An aspartate sits among methionines, valines and alanines on a helical face of the target, a hemerythrin-like domain-containing protein from Archangiaceae. The binder is a 123-residue nanobody, numbered sequentially along its chain, as is the target. All structures and outcomes here are computed, and none has been checked by experiment.

Target: MSTPSTPPRYDFYSPIHKGLRRTMSRLLERMGSANFADAAQSSAILGELRVLLEACSHHIKHENTFIHPTIEERLKGASSKTAQEHEGHRKELAELQHQADALQQAPEQARPALAHTLYLSFSRFVGENLAHMAEEEQELMGKLHAHFSDAELMAMEGKILSTIAPDLMMTFMTMMIPAMNRDERAAVLGGMKQAAPPEAFNAVLQVAARPNLDTADWQDLTRKLGVSA

Starting nanobody: QVQLQESGGGLVQAGGSLRVSCAASGRLSGTYIMAWFRQAPGKEREFLAAMRYFNKTEYGDSVRGRFTISRDYAKNSVDLQLDGLRPEDTAVYYCAAVHAFVKSFRPSEIDYWGQGTQVTVSS

Structure prediction before any mutation:
């Protein structure tokens, strides 16, 4: 006796959230082990932090602009908690940027103390964001699946994608691709191969995928996409 | 842990051309863009060109129309084609990398520098 299976529902949270989780976690680890008295290590870590903060800021804006209003039209109050958490995260993003700027301008002797303050602030931000993203995927995505068709969900994501500037698109793809499993990579990049200009597809493959995948994962991806390794 | 390696410098006659290349190693991917600068003797480093993603480029005013930045995925390099060279183009040419959301291409905003390659233009 078998239970009929249903096809998986469209999930626009998981790929970007995997990318953000991976980037936050790896950067938190690197901050913990870095010597911020070393100007080169400081500059590299702070540059990567600023990229992550920019990505988080845009991700919040995309959800607030394109997802939450649509949820609220059908389910009043359903996105209230996550919208309130976004306001807290905006304040933390501004504070993290302020602390990063202060650290970058600091004389060598002051850097270790400022770096420790930044590390603790970032650690709290990461913890709060991990919980927040899990709630979006467990609660809001469930409500979206119950009240929206996959075509409607894909249309919401399409509006988001149409607003993303080229540098931000490459940043998101660079975060997402190594954070996804092999089947997810093939689905996302397979869709891009069909929908995007060939040169844009190749740029993502060469910049976001190839340098960030090990040999086995790269070979699996190119085989599934039907492209040269 | 990131290294930028320039190649292709040398001596050239005025009016001639050279191509300089930059390869990156280490953790440079997706979140950094690459740029070219130069430094003539006794002068500050001057922005020449940047290669953003999806074929977007930026050029410094002094070289617009004469220099062309390009990306070569097969060689994993960002190249600067130097055309119509003049003696005042004599300088050390530096590859640079900076995060994608940099506000300006001032030298103080650059995260990584290469060692430089000398270009000398004789009259």
């Amino acid at each position: 006796m078998s239970t009929p299976s249903t096809p998986p529902r469209y999930d626009f949270y998981s790929p970007i959230h995997k990318g953000l989780r991976r980037t936050m976690s790896r950067l938190l680890e690197r901050m913990g082990s870095a010597n911020f008295a070393d100007a080169a290590q400081s500059s590299a870590i702070l540059g990567e932090l600023r990229v992550l903060l920019e990505a988080c800021s845009h991700h919040i804006k995309h959800e607030n602009t394109f997802i939450h209003p649509t949820i609220e039209e059908r389910l009043k109050g359903a996105s209230s908690k996550t919208a309130q958490e976004h306001e807290g995260h905006r304040k933390e993003l501004a504070e993290l940027q302020h602390q990063a700027d202060a650290l970058q301008q600091a004389p060598e002797q002051a850097r270790p103390a400022l770096a420790h303050t930044l590390y603790l602030s970032f650690s709290r931000f990461v913890g709060e964001n991990l919980a927040h993203m899990a709630e979006e995927e467990q609660e809001l995505m469930g409500k979206l699946h119950a009240h929206f068709s996959d075509a409607e969900l894909m249309a919401m994501e399409g509006k988001i994608l149409s607003t993303i500037a080229p540098d931000l698109m490459m940043t998101f793809m660079t975060m997402m691709i190594p954070a996804m499993n092999r089947d997810e990579r093939a689905a996302v990049l397979g869709g891009m191969k069909q929908a995007a200009p060939p040169e844009a597809f190749n740029a993502v493959l060469q910049v976001a995928a190839r340098p960030n995948l090990d040999t086995a994962d790269w070979q699996d991806l190119t085989r599934k996409l039907g492209v040269s390794a | 842990q990131v290294q930028l390696q320039e190649s292709g410098g040398g001596l050239v006659q005025a009016g001639g051309s050279l191509r300089v290349s930059c390869a990156a190693s280490g953790r440079l991917s997706g979140t950094y863009i690459m740029a070219w600068f130069r430094q003539a003797p006794g002068k500050e480093r001057e922005f020449l060109a940047a290669m953003r993603y999806f074929n977007k480029t930026e050029y410094g005013d002094s070289v617009r129309g004469r220099f062309t930045i390009s990306r070569d995925y097969a060689k994993n390099s960002v190249d600067l084609q130097l055309d119509g060279l003049r003696p005042e183009d004599t300088a050390v040419y530096y590859c640079a990398a900076v995060h994608a959301f940099v506000k300006s291409f001032r030298p103080s905003e650059i995260d990584y520098w290469g060692q430089g390659t000398q270009v000398t233009v004789s009259s």

Each variant is compared with the parent sequence, meaning the best design so far. Replacements are always in the nanobody.

## Position 31

Is T31→L worth synthesizing for tighter binding?

Result: Likely yes, as predicted binding improves. In CDR1, threonine rests against target V51 and T171, whereas leucine leans on target E48. Binder S29 gains a hydrogen bond to the target backbone at V207, and binder H99 loses touch with target V51. The larger, nonpolar side chain may seat the loop better. L31 is carried forward.

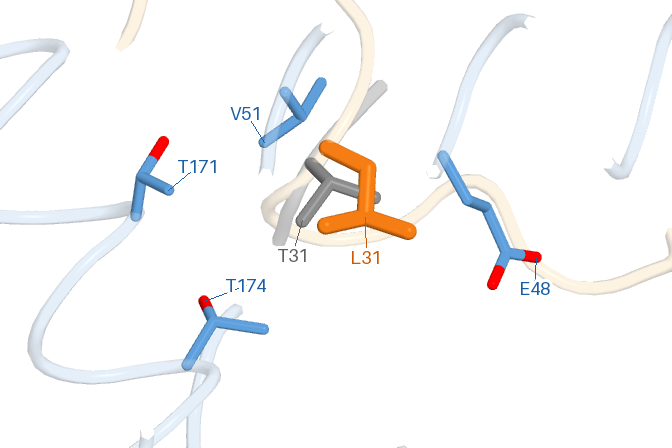
T31→L near target E48, V51, T171 and T174, with the old side chain gray, the new one orange and target residues blue. In every panel, a dashed line is a polar contact in that particular model; the text counts only contacts that most of the models share.

## Positions 32 and 55

How would Y32→D + N55→D change engagement with the target?

Result: Modelled engagement weakens, so the parent sequence stays. Y32 in CDR1 grazes target S43, A44, G47 and E48, but D32 makes no lasting contact. Position 55 in CDR2 skims target E199 either way. Both new carboxylates are near acidic parts of the target, so repulsion is plausible, though neither replacement is tested alone.

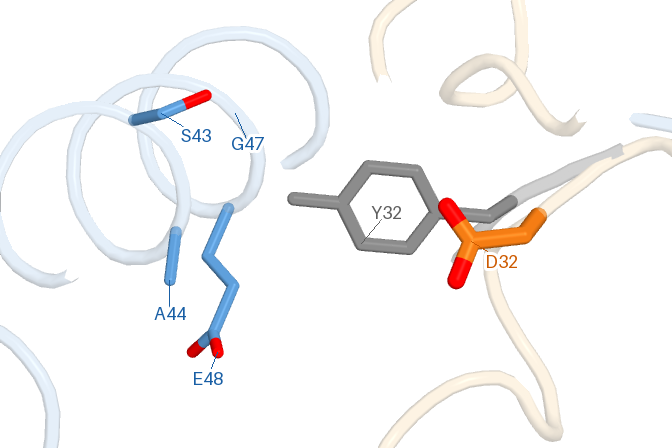
Y32→D beside target S43, A44, G47 and E48.

## Position 53

Does Y53→R improve on the parent sequence?

Result: No, predicted binding declines sharply, and tyrosine stays. Y53 in CDR2 lies against target D167, M170 and V207. Arginine hydrogen-bonds to target T171 and the D167 backbone but leaves V207, and binder S29 loses its hold on target V207 and P211. Polar bonds seem a poor trade for a ring covering nonpolar surface.

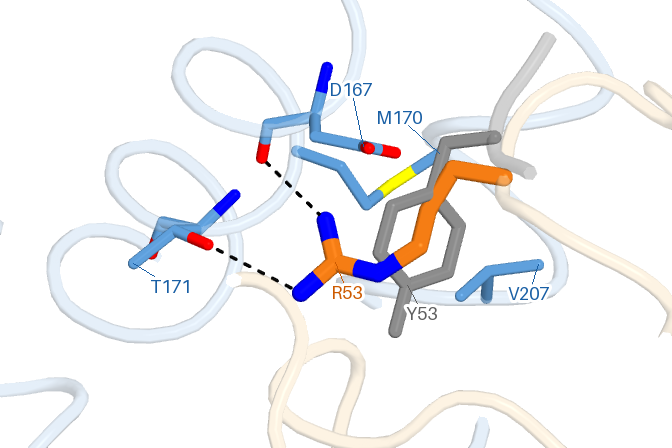
Y53→R among target D167, M170, T171 and V207.

## Positions 52, 53, 111 and 112

Does R52→S + Y53→D + D111→S + Y112→N increase binding, decrease it or leave it unchanged?

Result: Predicted binding decreases greatly, and the set is dropped. In the parent sequence, R52 forms a salt bridge with target D167, with Y53 alongside. In CDR3, D111 brushes target S43 and Y112 holds target A44. The variant cannot be placed on the target with confidence, so its contacts are unknown. Losing the salt bridge and both rings may simply be too much.

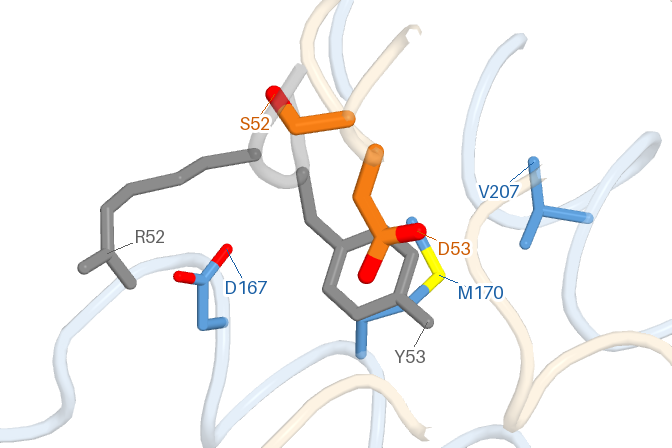
Y53→D and R52→S, with target D167, M170 and V207.

## Positions 100 and 107

Would A100→V + P107→A be worth making?

Result: Probably, since computed binding improves, and both are kept. Within CDR3, position 100 only grazes target V51, D167 and T171 before and after, while 107 has no stable contact. Elsewhere, binder R52 settles against target D167 and binder F54 reaches target M169. The effect may be indirect, and the contacts do not reveal which replacement matters.

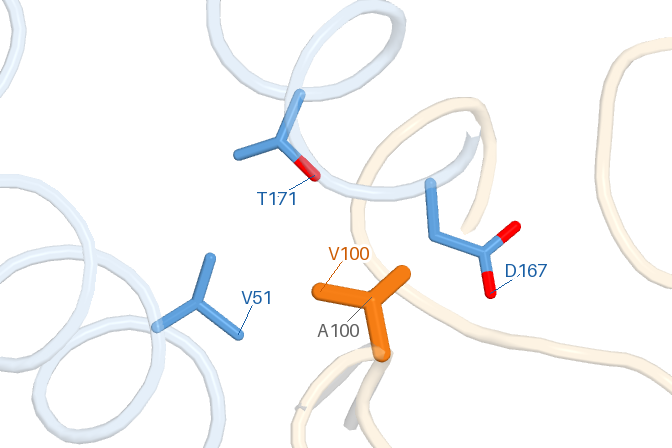
A100→V near target V51, D167 and T171.

## Positions 31, 33, 52 and 54

What would L31→Y + I33→N + R52→Y + F54→Y do to engagement?

Result: It is predicted to weaken severely, and none is kept. Y31 spreads over target V51, T171, T174 and M175, but N33 and Y52 make no lasting contact, so the salt bridge to target D167 is gone. Y54 gives up the phenylalanine's contacts with target M169, M170 and V204. The lost charge pair and a hydroxyl on a nonpolar patch are both suspects.

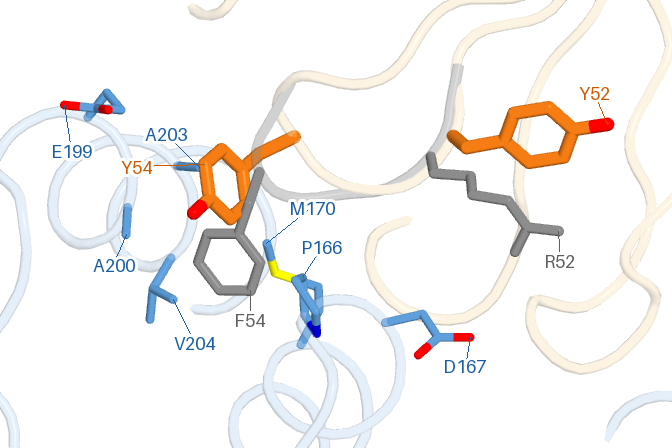
F54→Y and R52→Y, with target P166, D167, M170, E199, A200, A203 and V204.

## Position 30

Compared with the parent sequence, does G30→E bind better?

Result: No, modelled binding falls steeply, so glycine remains. Its backbone in CDR1 hydrogen-bonds to target T171. Glutamate loses that bond and brings a negative charge close to target E48. Repulsion probably contributes, and the loop may also need glycine's flexibility.

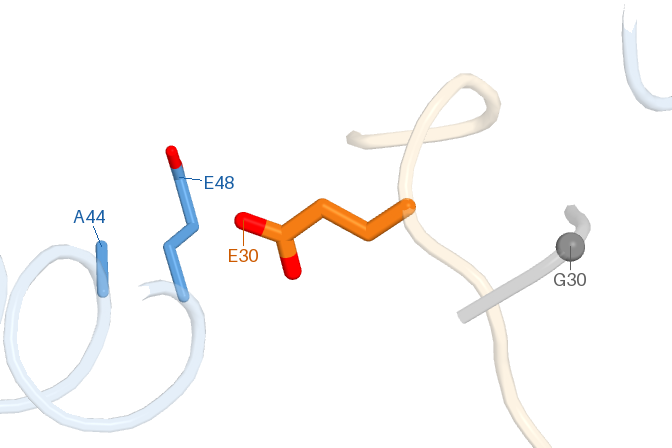
G30→E near target A44 and E48, with the old binder laid onto the new pose.

## Position 56

With K56→R, is binding increased, decreased or unchanged?

Result: Increased, by prediction, and R56 joins the parent sequence. The CDR2 lysine has no consistent contact, while arginine lies against target P166 and forms a salt bridge with target D167. The charge is the same, so the gain likely comes from the reach and broad hydrogen-bonding end of arginine.

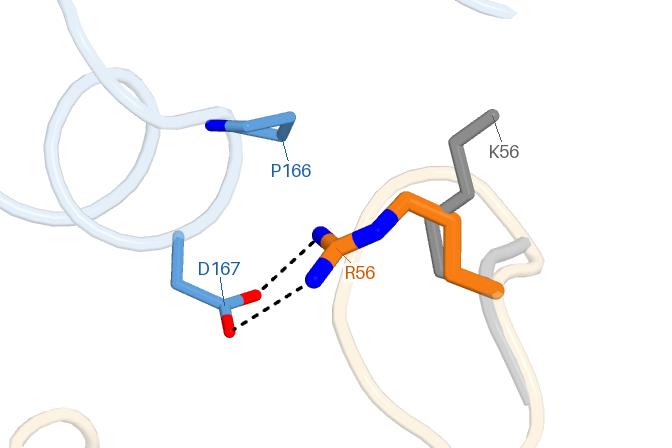
K56→R beside target P166 and D167.

## Position 34

Does M34→L merit synthesis?

Result: No, it is expected to bind worse, and methionine stays. Neither side chain has a stable target contact, yet the rest of CDR1 changes: binder R27 loses a salt bridge with target E48, and binder S29 its bond to target V207. M34 may support the loop from within.

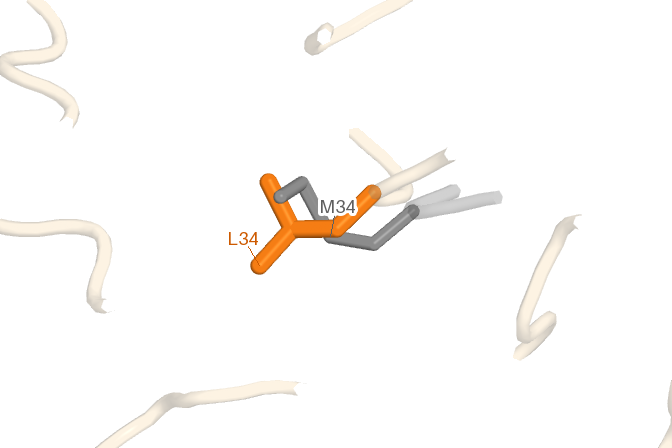
M34→L, with no target residue close enough to be drawn.

## Position 28

How does L28→G affect engagement?

Result: Predicted engagement weakens, so leucine is retained. L28 in CDR1 has no regular contact here, while glycine gains a backbone hydrogen bond to target N212. However, the links from binder R27 to target E48 and binder S29 to target V207 disappear. A floppier loop could cost more than the new bond provides.

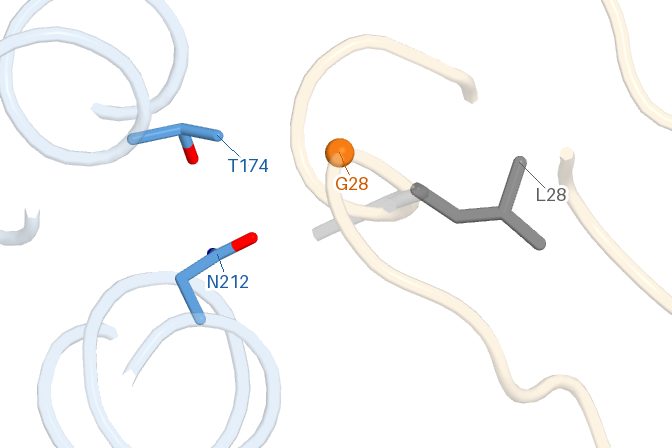
L28→G near target T174 and N212, with the old binder laid onto the new pose.

## Position 29

Is S29→R an improvement on the parent sequence?

Result: No, computed binding is about on a par, and serine stays. Serine hydrogen-bonds to the target backbone at V207 and touches target P211. Arginine bonds to the backbone of target Q206 instead and rests on V207 and P211. The exchange looks even, suggesting a tolerant spot in CDR1.

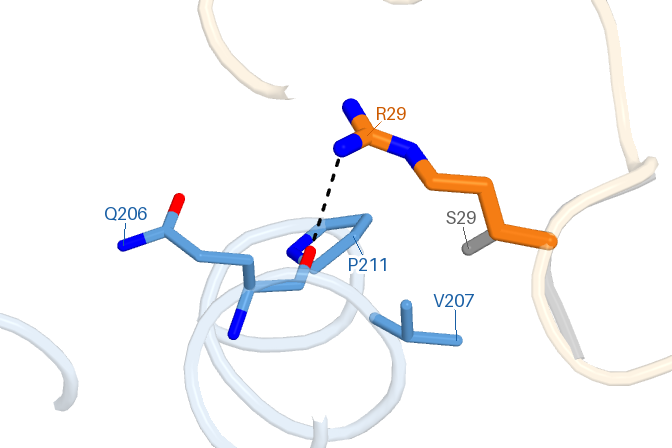
S29→R beside target Q206, V207 and P211.

## Position 100

Does V100→E raise binding, lower it or leave it alone?

Result: Predicted binding is much lower, and valine remains. Valine sits lightly by target D167 and T171. Glutamate hydrogen-bonds to T171 but presses its charge against D167, and binder G30 loses its own bond to T171. Repulsion from the aspartate is the likely cause.

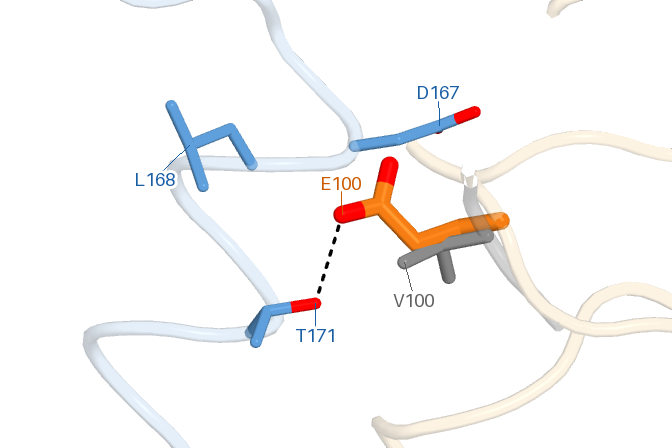
V100→E near target D167, L168 and T171.

## Positions 27, 29, 33 and 99

Is R27→E + S29→L + I33→V + H99→Q a good candidate for tighter binding?

Result: Likely yes, as modelled binding improves, and all four are adopted. R27 pairs with target E48 but sits near the positive target R26 and R30, whereas E27 forms a salt bridge with R26. L29 keeps target P211 without serine's hydrogen bond, and V33 loses a faint contact with target D167. In CDR3, Q99 lies along target G47, R50 and V51, where histidine only brushed V51. Binder L28 also reaches target T174 and N212. The charge reversal looks helpful, but no replacement can be credited alone.

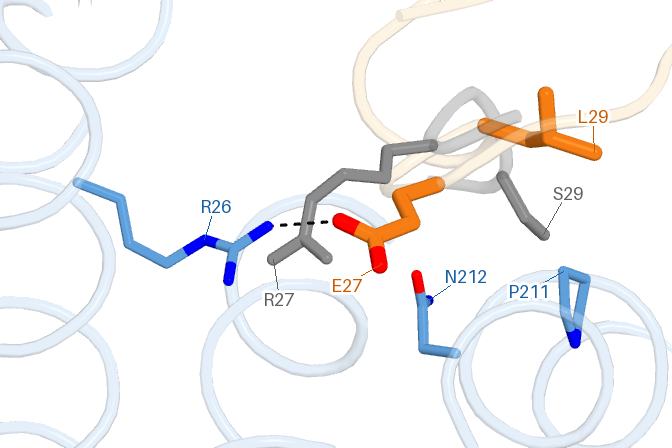
R27→E and S29→L near target R26, P211 and N212, with the old binder laid onto the new pose.

## Positions 32 and 54

How would Y32→W + F54→L alter engagement?

Result: It weakens greatly in the prediction, and the parent sequence stands. W32 loses tyrosine's light contacts with target A44, G47 and E48. L54 keeps target P166 and A200 but misses M170 and A203. The pose shifts, and binder E27 parts from target R26. Leucine may be too small for this patch, though tryptophan could share the blame.

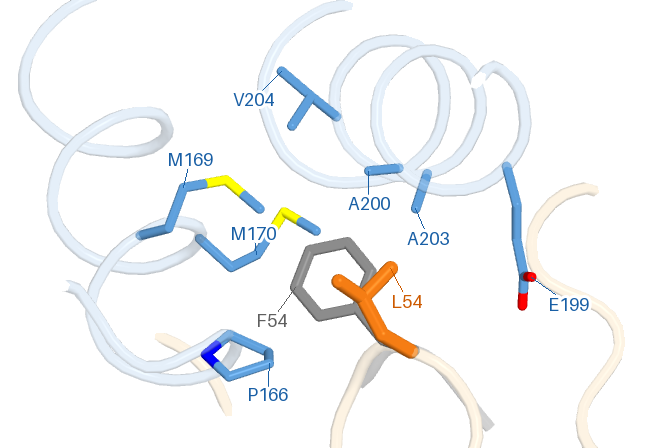
F54→L among target P166, M169, M170, E199, A200, A203 and V204.

## What the target wants

The best design carries R27→E + S29→L + T31→L + I33→V + K56→R + H99→Q + A100→V + P107→A. Its interface is modelled with confidence, and its predicted binding is far better than the starting nanobody's.

Final sequence: QVQLQESGGGLVQAGGSLRVSCAASGELLGLYVMAWFRQAPGKEREFLAAMRYFNRTEYGDSVRGRFTISRDYAKNSVDLQLDGLRPEDTAVYYCAAVQVFVKSFRASEIDYWGQGTQVTVSS

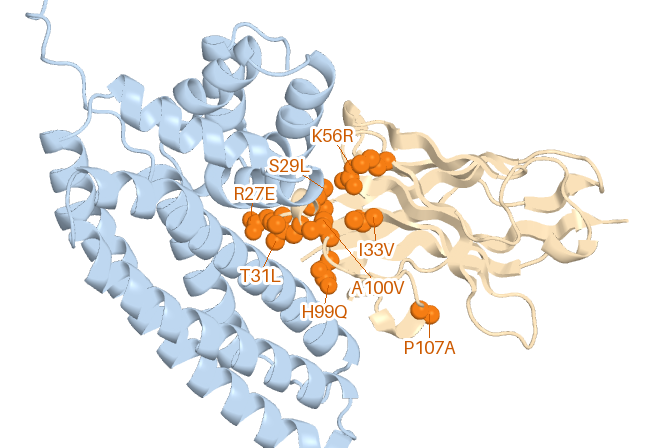
The final complex, with the target pale blue, the binder pale orange and side chains that differ from the start as orange spheres.

The predictions favor arginines at binder 52 and 56 around target D167, flanked by rings: Y53 on target M170 and V207, and F54 on target P166, M170, A200 and A203. Binder F101 covers target V51, E54, L168 and T171, and framework Y73 covers target A203, Q206 and V207, though neither is varied here.

In CDR1, they favor glycine at 30, leucine at 28 and 31, and methionine at 34, while 29 accepts varied side chains. Binder E27 facing target R26 and Q99 by target R50 fit well, with support only as part of a group.

The models disfavor acids at binder 30 and 100, near target E48 and D167. Every variant that replaces binder Y32, R52, Y53 or F54 also has weaker predicted binding, although only Y53 is tested alone.